# Side-chain swaps in a minibinder for a Leptospira STAS domain protein

A methionine sits in a loop of the target, flanked by leucines, with lysines and an aspartate close by. The target is a STAS domain-containing protein from Leptospira, and the rest of its site is mostly helical, mixing hydrophobic side chains with serines and basic residues.

Target sequence: MSDKILVEEKGNTIRVRFMDQILDGNAPELREILADILEKNVQEIYLDLEKVVIVSSLGISRLLSFKNKADEKKMTVKIVNIQDKLKETLKKLMLDQFFGI

The binder has 68 residues and meets this surface with two helices.

Starting design: SAEELKADDQELMREMRGLIEKLEANKPALWKKYMKRQGVPLAEAKEQVQELIDMLKDALQELEEQYA

Co-folded model of the target and the binder:
């Protein structure tokens, strides 16, 4: 059981909590967990970035791909609890509305 | 498995190449959209759209280097 990414499933909702300050796009756990979530029968996915300070370019790209695939399956993906500095970074990249922030 | 992760990464690389190509082909429309949405002059819109494209290119290069 990984303590870097905590997954809580309740009803039709999944909350993914990223526990590291750096969301590394190369982490095997990230890739595996995102793939597993896409096979679940849920309607809403919340990406909780409360503890995350930095997201790598590859990390952003994986989250982009994940949300596109979830949208194809009619699953909603939103980022929650994002820190102000990281939120401003996503706004500069025009990704704030895409992730519902 | 390592083979499944490689196949997933190869699919991601294809998606990123397609997105980069699409964004580059549509820059003027993206600049106008950004100017309207953010209320900024053209020069700033161009910079921020280019930052998005460069971010995707950097991530793509990182993946390609892992499998070179």
């Amino acid at each position: 059981m990984s303590d870097k990414i905590l997954v809580e499933e309740k009803g039709n909702t999944i909350r993914v909590r990223f526990m590291d300050q750096i969301l590394d796009g190369n982490a095997p756990e990230l890739r595996e967990i995102l793939a597993d979530i896409l096979e679940k029968n849920v309607q809403e996915i919340y990406l909780d970035l409360e503890k995350v300070v930095i997201v790598s370019s590859l990390g952003i790209s994986r989250l982009l791909s994940f949300k596109n695939k979830a949208d194809e399956k009619k699953m909603t993906v939103k980022i929650v609890n994002i820190q102000d500095k990281l939120k401003e970074t996503l706004k500069k990249l025009m990704l704030d509305q895409f992730f519902g922030i | 498995s390592a083979e499944e992760l490689k196949a997933d990464d190869q699919e991601l690389m294809r998606e990123m190449r397609g997105l980069i190509e699409k964004l580059e082909a549509n820059k003027p429309a993206l600049w106008k959209k950004y100017m309207k949405r953010q209320g900024v002059p053209l020069a700033e819109a161009k910079e921020q759209v280019q930052e998005l494209i460069d971010m995707l290119k950097d991530a793509l290069q990182e993946l390609e280097e892992q499998y070179a």

All structures and binding effects described here are computed, not measured. Initially, binder helix 1 runs from target R31 and R62 to the loop methionine, M94, while helix 2 covers target S57, L58 and I60 and reaches N26. Each mutant is made from the current lead, the best design up to that point, and every swap is in the binder.

## D9→W/V49→W

After D9→W/V49→W, the binder is predicted to hold the target more loosely than the starting design does. In helix 1, D9 forms salt bridges with target R31 and R62; in helix 2, V49 grazes target M94. Neither tryptophan can be placed confidently. Lost charge pairing and added bulk are both plausible causes, and the starting design remains the lead.

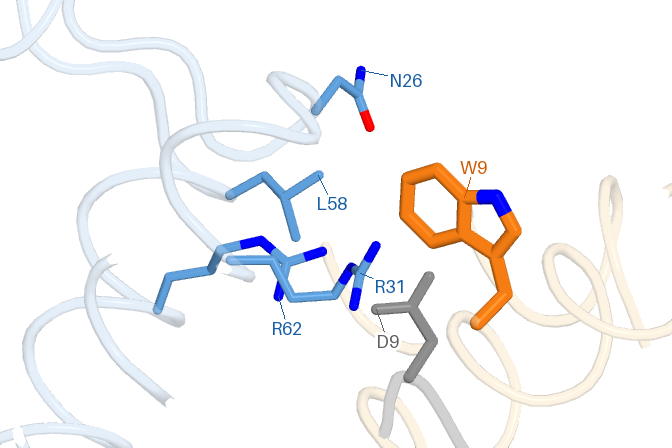
D9→W near target N26, R31, L58 and R62, with the old side chain gray, the new one orange and target residues blue. Dashes in these pictures mark polar contacts in a single prediction; the text follows the consensus of the predictions, so the two can differ.

## Q48→N

The model estimates that Q48→N greatly boosts binding. Glutamine at this helix 2 position only brushes target K92, whereas the shorter asparagine rests against it. Binder E51 also gains contact with target K92 and L93, suggesting a closer local fit. This mutant becomes the current lead.

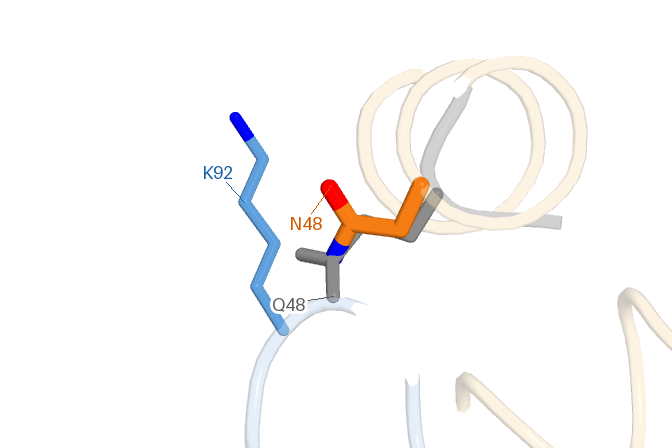
Q48→N beside target K92.

## L63→Y

By the model's reckoning, the L63→Y mutant is a far weaker binder than the current lead. L63 in helix 2 lies against target L58, and the tyrosine has no reliable modelled position. A large ring with a polar tip may fit this leucine pairing poorly. L63 stays.

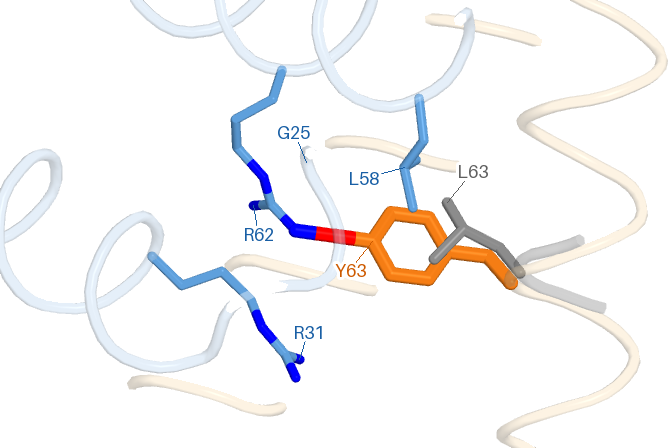
L63→Y with target G25, R31, L58 and R62.

## D9→Q

Given D9→Q, predicted binding drops sharply. A neutral amide cannot replace the aspartate's salt bridges to target R31 and R62, and its placement is uncertain. Together with the tryptophan mutant, this suggests that the arginines need a negative partner here. D9 is kept.

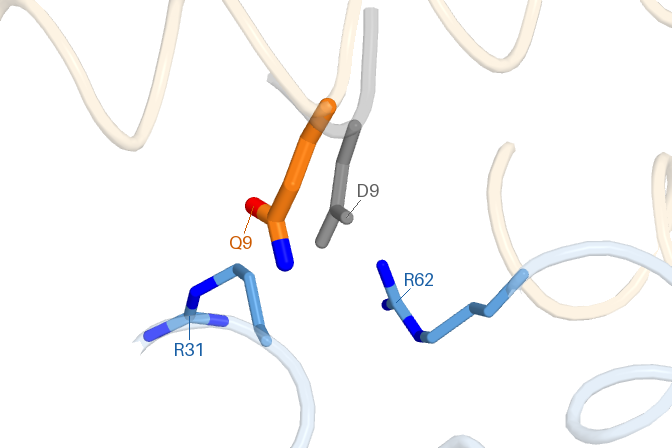
D9→Q with target R31 and R62.

## L12→S

The L12→S mutant is expected to be a worse binder than the current lead. Leucine in helix 1 leans on target R62, which serine scarcely reaches. Binder E15 and M16 also lose their respective contacts with target S65 and S61. A new salt bridge from binder D8 to target K69 apparently cannot compensate, and L12 remains.

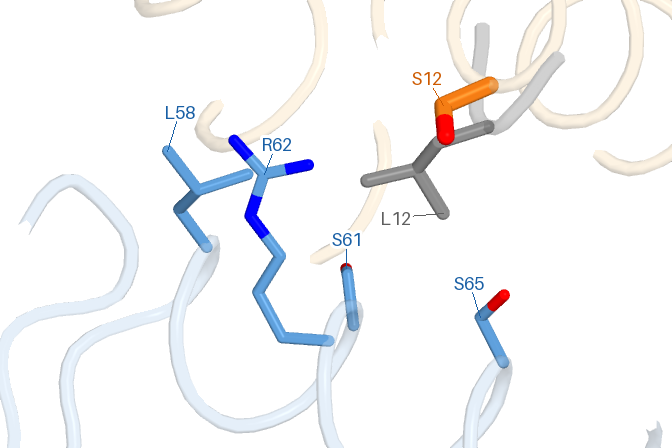
L12→S among target L58, S61, R62 and S65.

## L5→E/Y34→N

After L5→E/Y34→N, the binder is predicted to grip the target more tightly than the current lead does. Both positions are in helix 1. E5 preserves the contact with target R31 and adds a salt bridge to it. N34 still touches target M94, but its hydrogen bond goes to the backbone of target K92, where tyrosine uses that of L93.

Binder Q38 loses its packing against target M94, as does binder E51 against target K92. This comparison alone cannot divide the credit between the swaps, and both pass into the new lead.

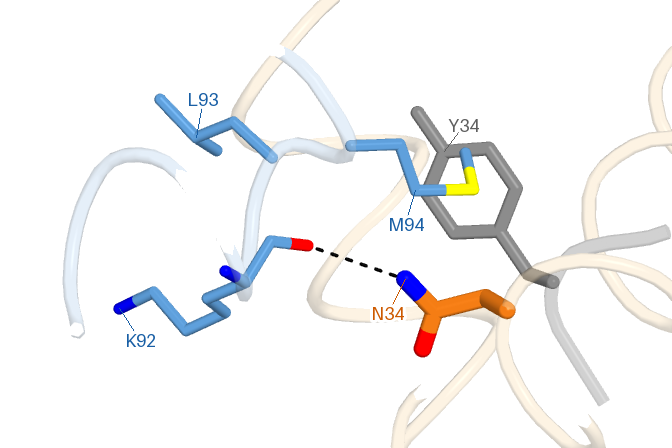
Y34→N beside target K92, L93 and M94.

## L63→M

The model estimates that L63→M diminishes binding. Methionine still meets target L58, but neighboring binder E62 no longer does. Since tyrosine also fares poorly, leucine's compact, branched shape probably matters beyond simple hydrophobicity. The lead is unchanged.

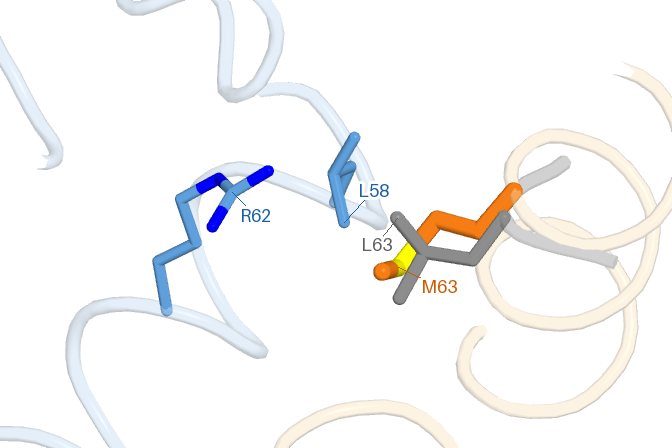
L63→M with target L58 and R62.

## N48→Q/I53→M

By the model's reckoning, the N48→Q/I53→M mutant binds about as well as the current lead. Q48 touches target M94 as well as K92, while position 53, also in helix 2, makes no consistent contact with either side chain. Binder V49 and L52 gain contact with target M94, and binder L19 with target L64. In exchange, binder N34 loses its hydrogen bond and binder E51 its links to target K92 and L93.

These changes may cancel, though the contacts do not settle why the earlier large advantage of asparagine disappears. Neither swap is retained.

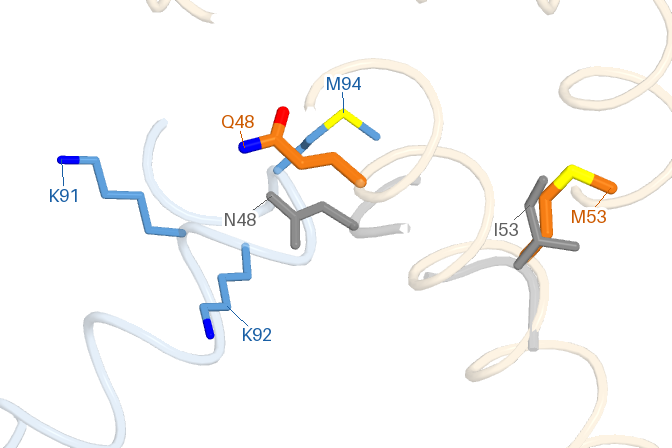
N48→Q/I53→M with target K91, K92 and M94.

## E51→I

With E51→I, computed binding stays about level. Isoleucine in helix 2 maintains contact with target L93 but gives up the salt bridge to target K92. That bridge may contribute little, as is common where water competes for charged groups. The lead keeps E51.

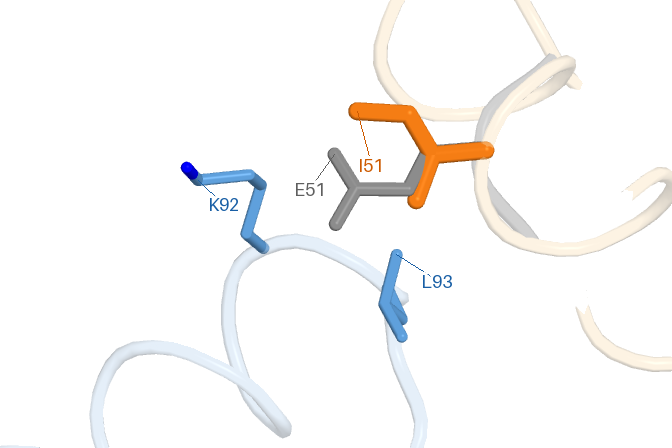
E51→I beside target K92 and L93.

## N48→Y

Against this target, the N48→Y mutant is a worse predicted binder than the current lead. Tyrosine still lies against target K92, but the hydrogen bond to that residue's backbone passes from binder N34 to Q38. N48→Q/I53→M loses the N34 bond without a net penalty, so the ring's bulk may be part of the problem. N48 stays.

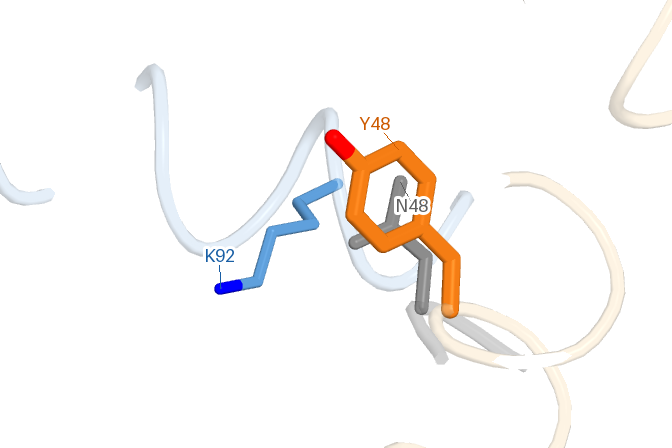
N48→Y beside target K92.

## E51→D

After E51→D, the modelled binder holds on about as tightly as the current lead. The shorter acid loses the salt bridge to target K92 and only skims target L93. Like the isoleucine result, this implies that position 51 carries little of the interface. The swap is not adopted.

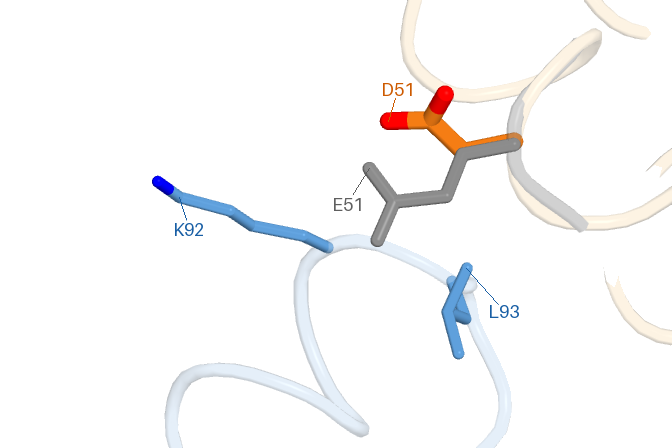
E51→D with target K92 and L93.

## E5→Q

The model estimates that E5→Q leaves binding essentially unchanged. Glutamine rests against target R31 without forming a salt bridge, so the charge at position 5 appears dispensable. E5 remains in the lead.

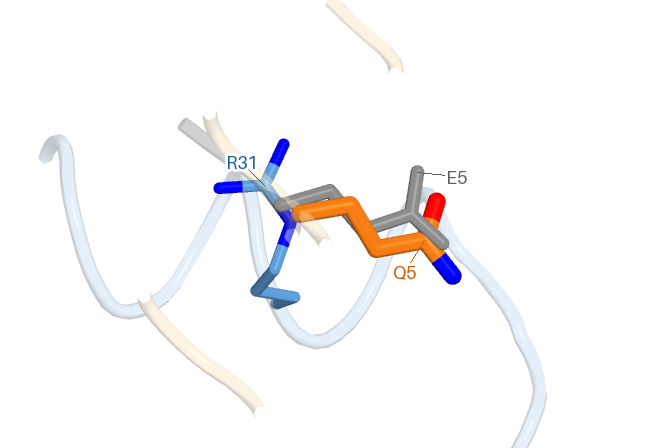
E5→Q beside target R31.

## E15→D

By the model's reckoning, the E15→D mutant binds far more weakly than the current lead. Locally, little looks amiss: aspartate in helix 1 keeps the hydrogen bond to target S65 and adds a salt bridge to target K69, against which binder E11 now packs.

Farther away, binder N34 loses its bond to the target K92 backbone, and binder E62 leaves target L58. The shorter side chain may shift the whole binder as it reaches for its partners. E15 is kept.

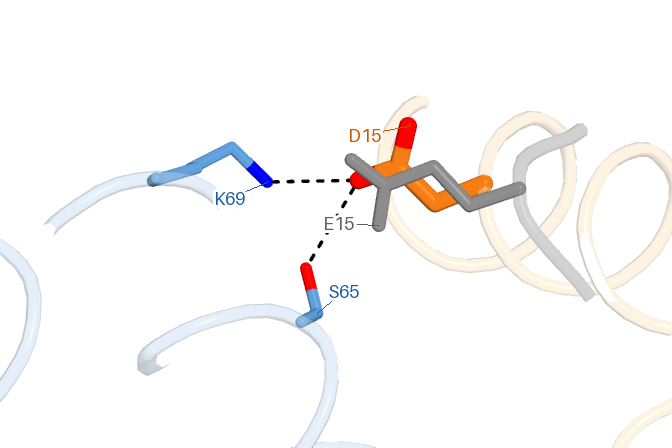
E15→D with target S65 and K69.

## L56→F

Given L56→F, predicted binding rises substantially. Leucine in helix 2 hardly reaches target S61 and L64, whereas phenylalanine presses against both. Binder L19 also comes into contact with target L64. The larger ring probably fills a gap and buries more nonpolar surface. This mutant becomes the current lead.

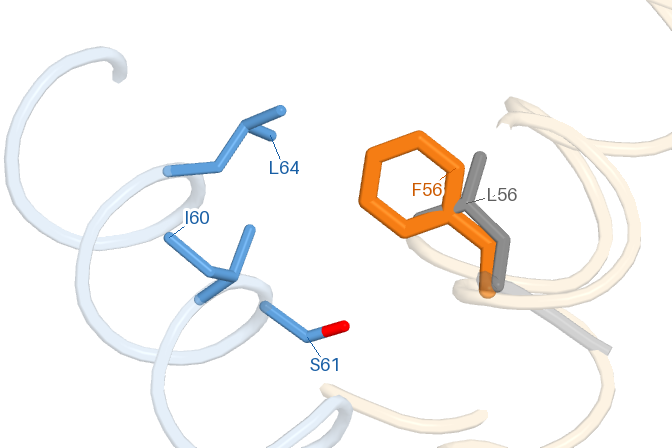
L56→F among target I60, S61 and L64.

## N34→Y

The N34→Y mutant is expected to bind the target less well than the current lead. Tyrosine touches target L93 and M94 and bonds to the backbone of L93 in place of K92. Binder Q38 gains contacts with target K92 and M94, but binder L30 leaves target M94 and binder F56 leaves target S61.

The ring may disturb packing elsewhere, and this isolated reversal suggests that N34 contributes to the earlier double swap's gain. N34 stays.

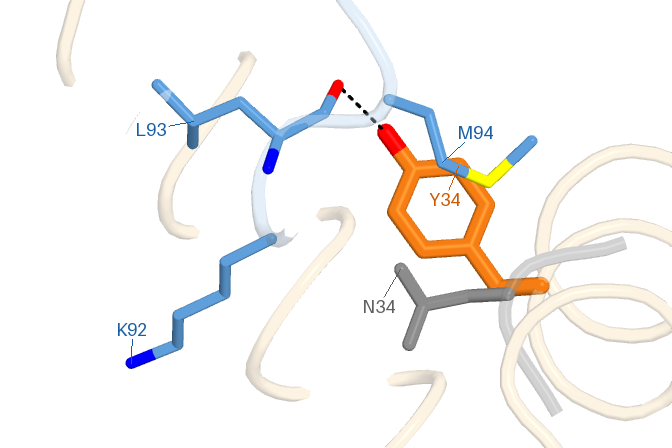
N34→Y with target K92, L93 and M94.

## Q66→K

After Q66→K, the binder is predicted to hold on about as firmly as the current lead. Near the end of helix 2, lysine preserves the hydrogen bond to target N26 while bringing positive charge close to target R62. Any repulsion seems small or offset. The lead retains Q66.

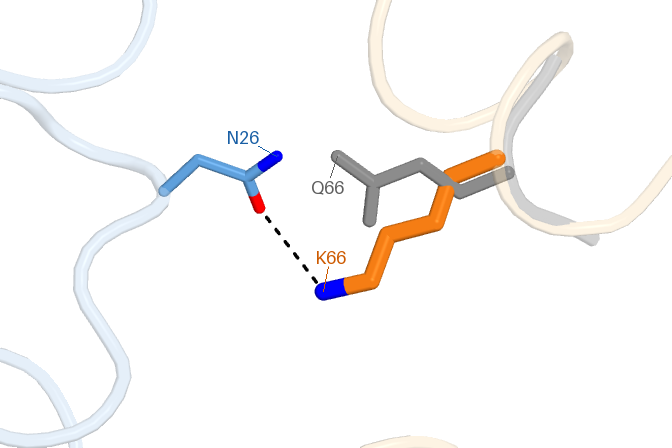
Q66→K beside target N26.

## K33→L

The model estimates that K33→L makes little difference to binding. Either side chain in helix 1 lies against target M94, suggesting that lysine's hydrocarbon stem serves as well as leucine. K33 remains.

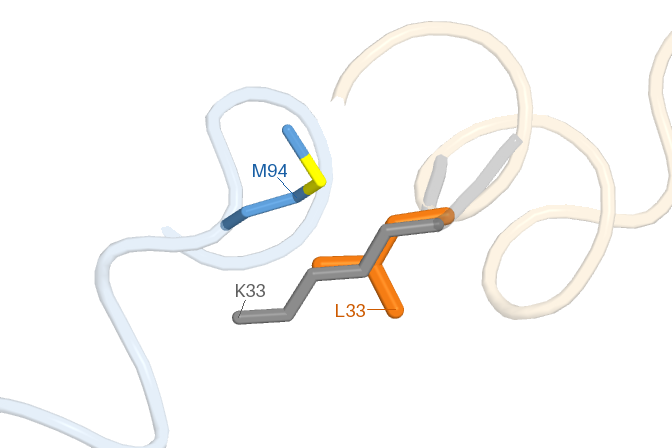
K33→L beside target M94.

## M16→N

With M16→N, computed binding holds roughly steady. Methionine in helix 1 packs against target S61, and asparagine forms a hydrogen bond with it instead. The small, polar serine appears to accept either partner. The swap is not carried forward.

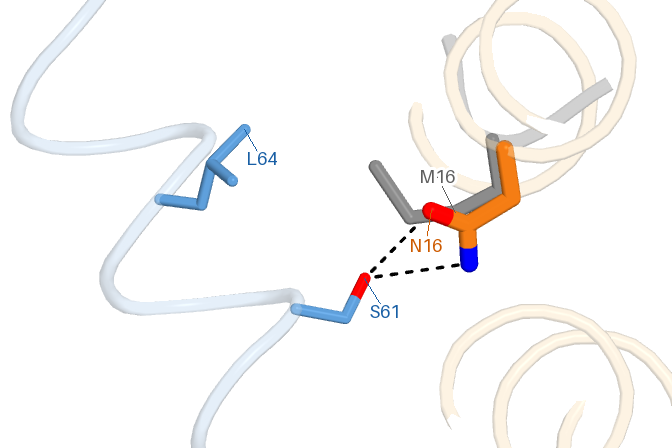
M16→N with target S61 and L64.

## What the target asks of a binder

The best design overall carries L5→E/Y34→N/Q48→N/L56→F. It is predicted to bind far better than the starting design, and its interface is modelled with confidence.

Final design: SAEEEKADDQELMREMRGLIEKLEANKPALWKKNMKRQGVPLAEAKENVQELIDMFKDALQELEEQYA

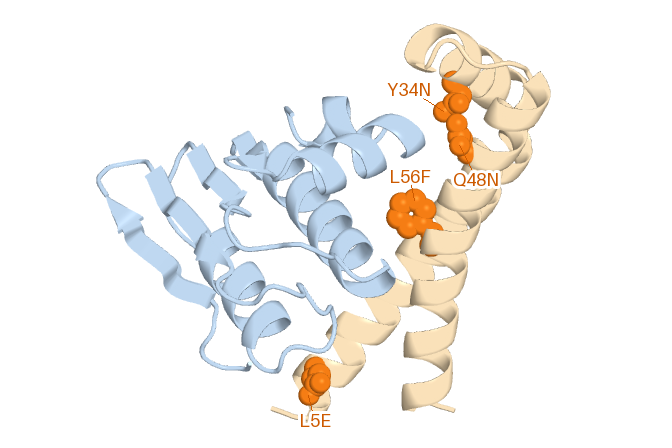
The final complex, with the target pale blue, the binder pale orange and side chains that differ from the start shown as orange spheres.

On binder helix 1, the predictions favor aspartate at 9, paired in the final complex with target R62, and leucine at 12 against the same arginine. They favor the full reach of glutamate at 15 toward target S65, and a compact asparagine at 34 beside target M94 and the K92 backbone. On helix 2, they favor phenylalanine at 56 against target S61 and L64, and leucine at 63 against target L58. Asparagine suits position 48 beside target K92, although its edge over glutamine seems to depend on the surrounding sequence.

Binder positions 5, 16, 33, 51 and 66 tolerate the single swaps tried, even where a salt bridge is lost. The predictions argue against removing the charge at 9, shortening the side chains at 12 or 15, placing methionine at 63, or putting tyrosine at 34, 48 or 63.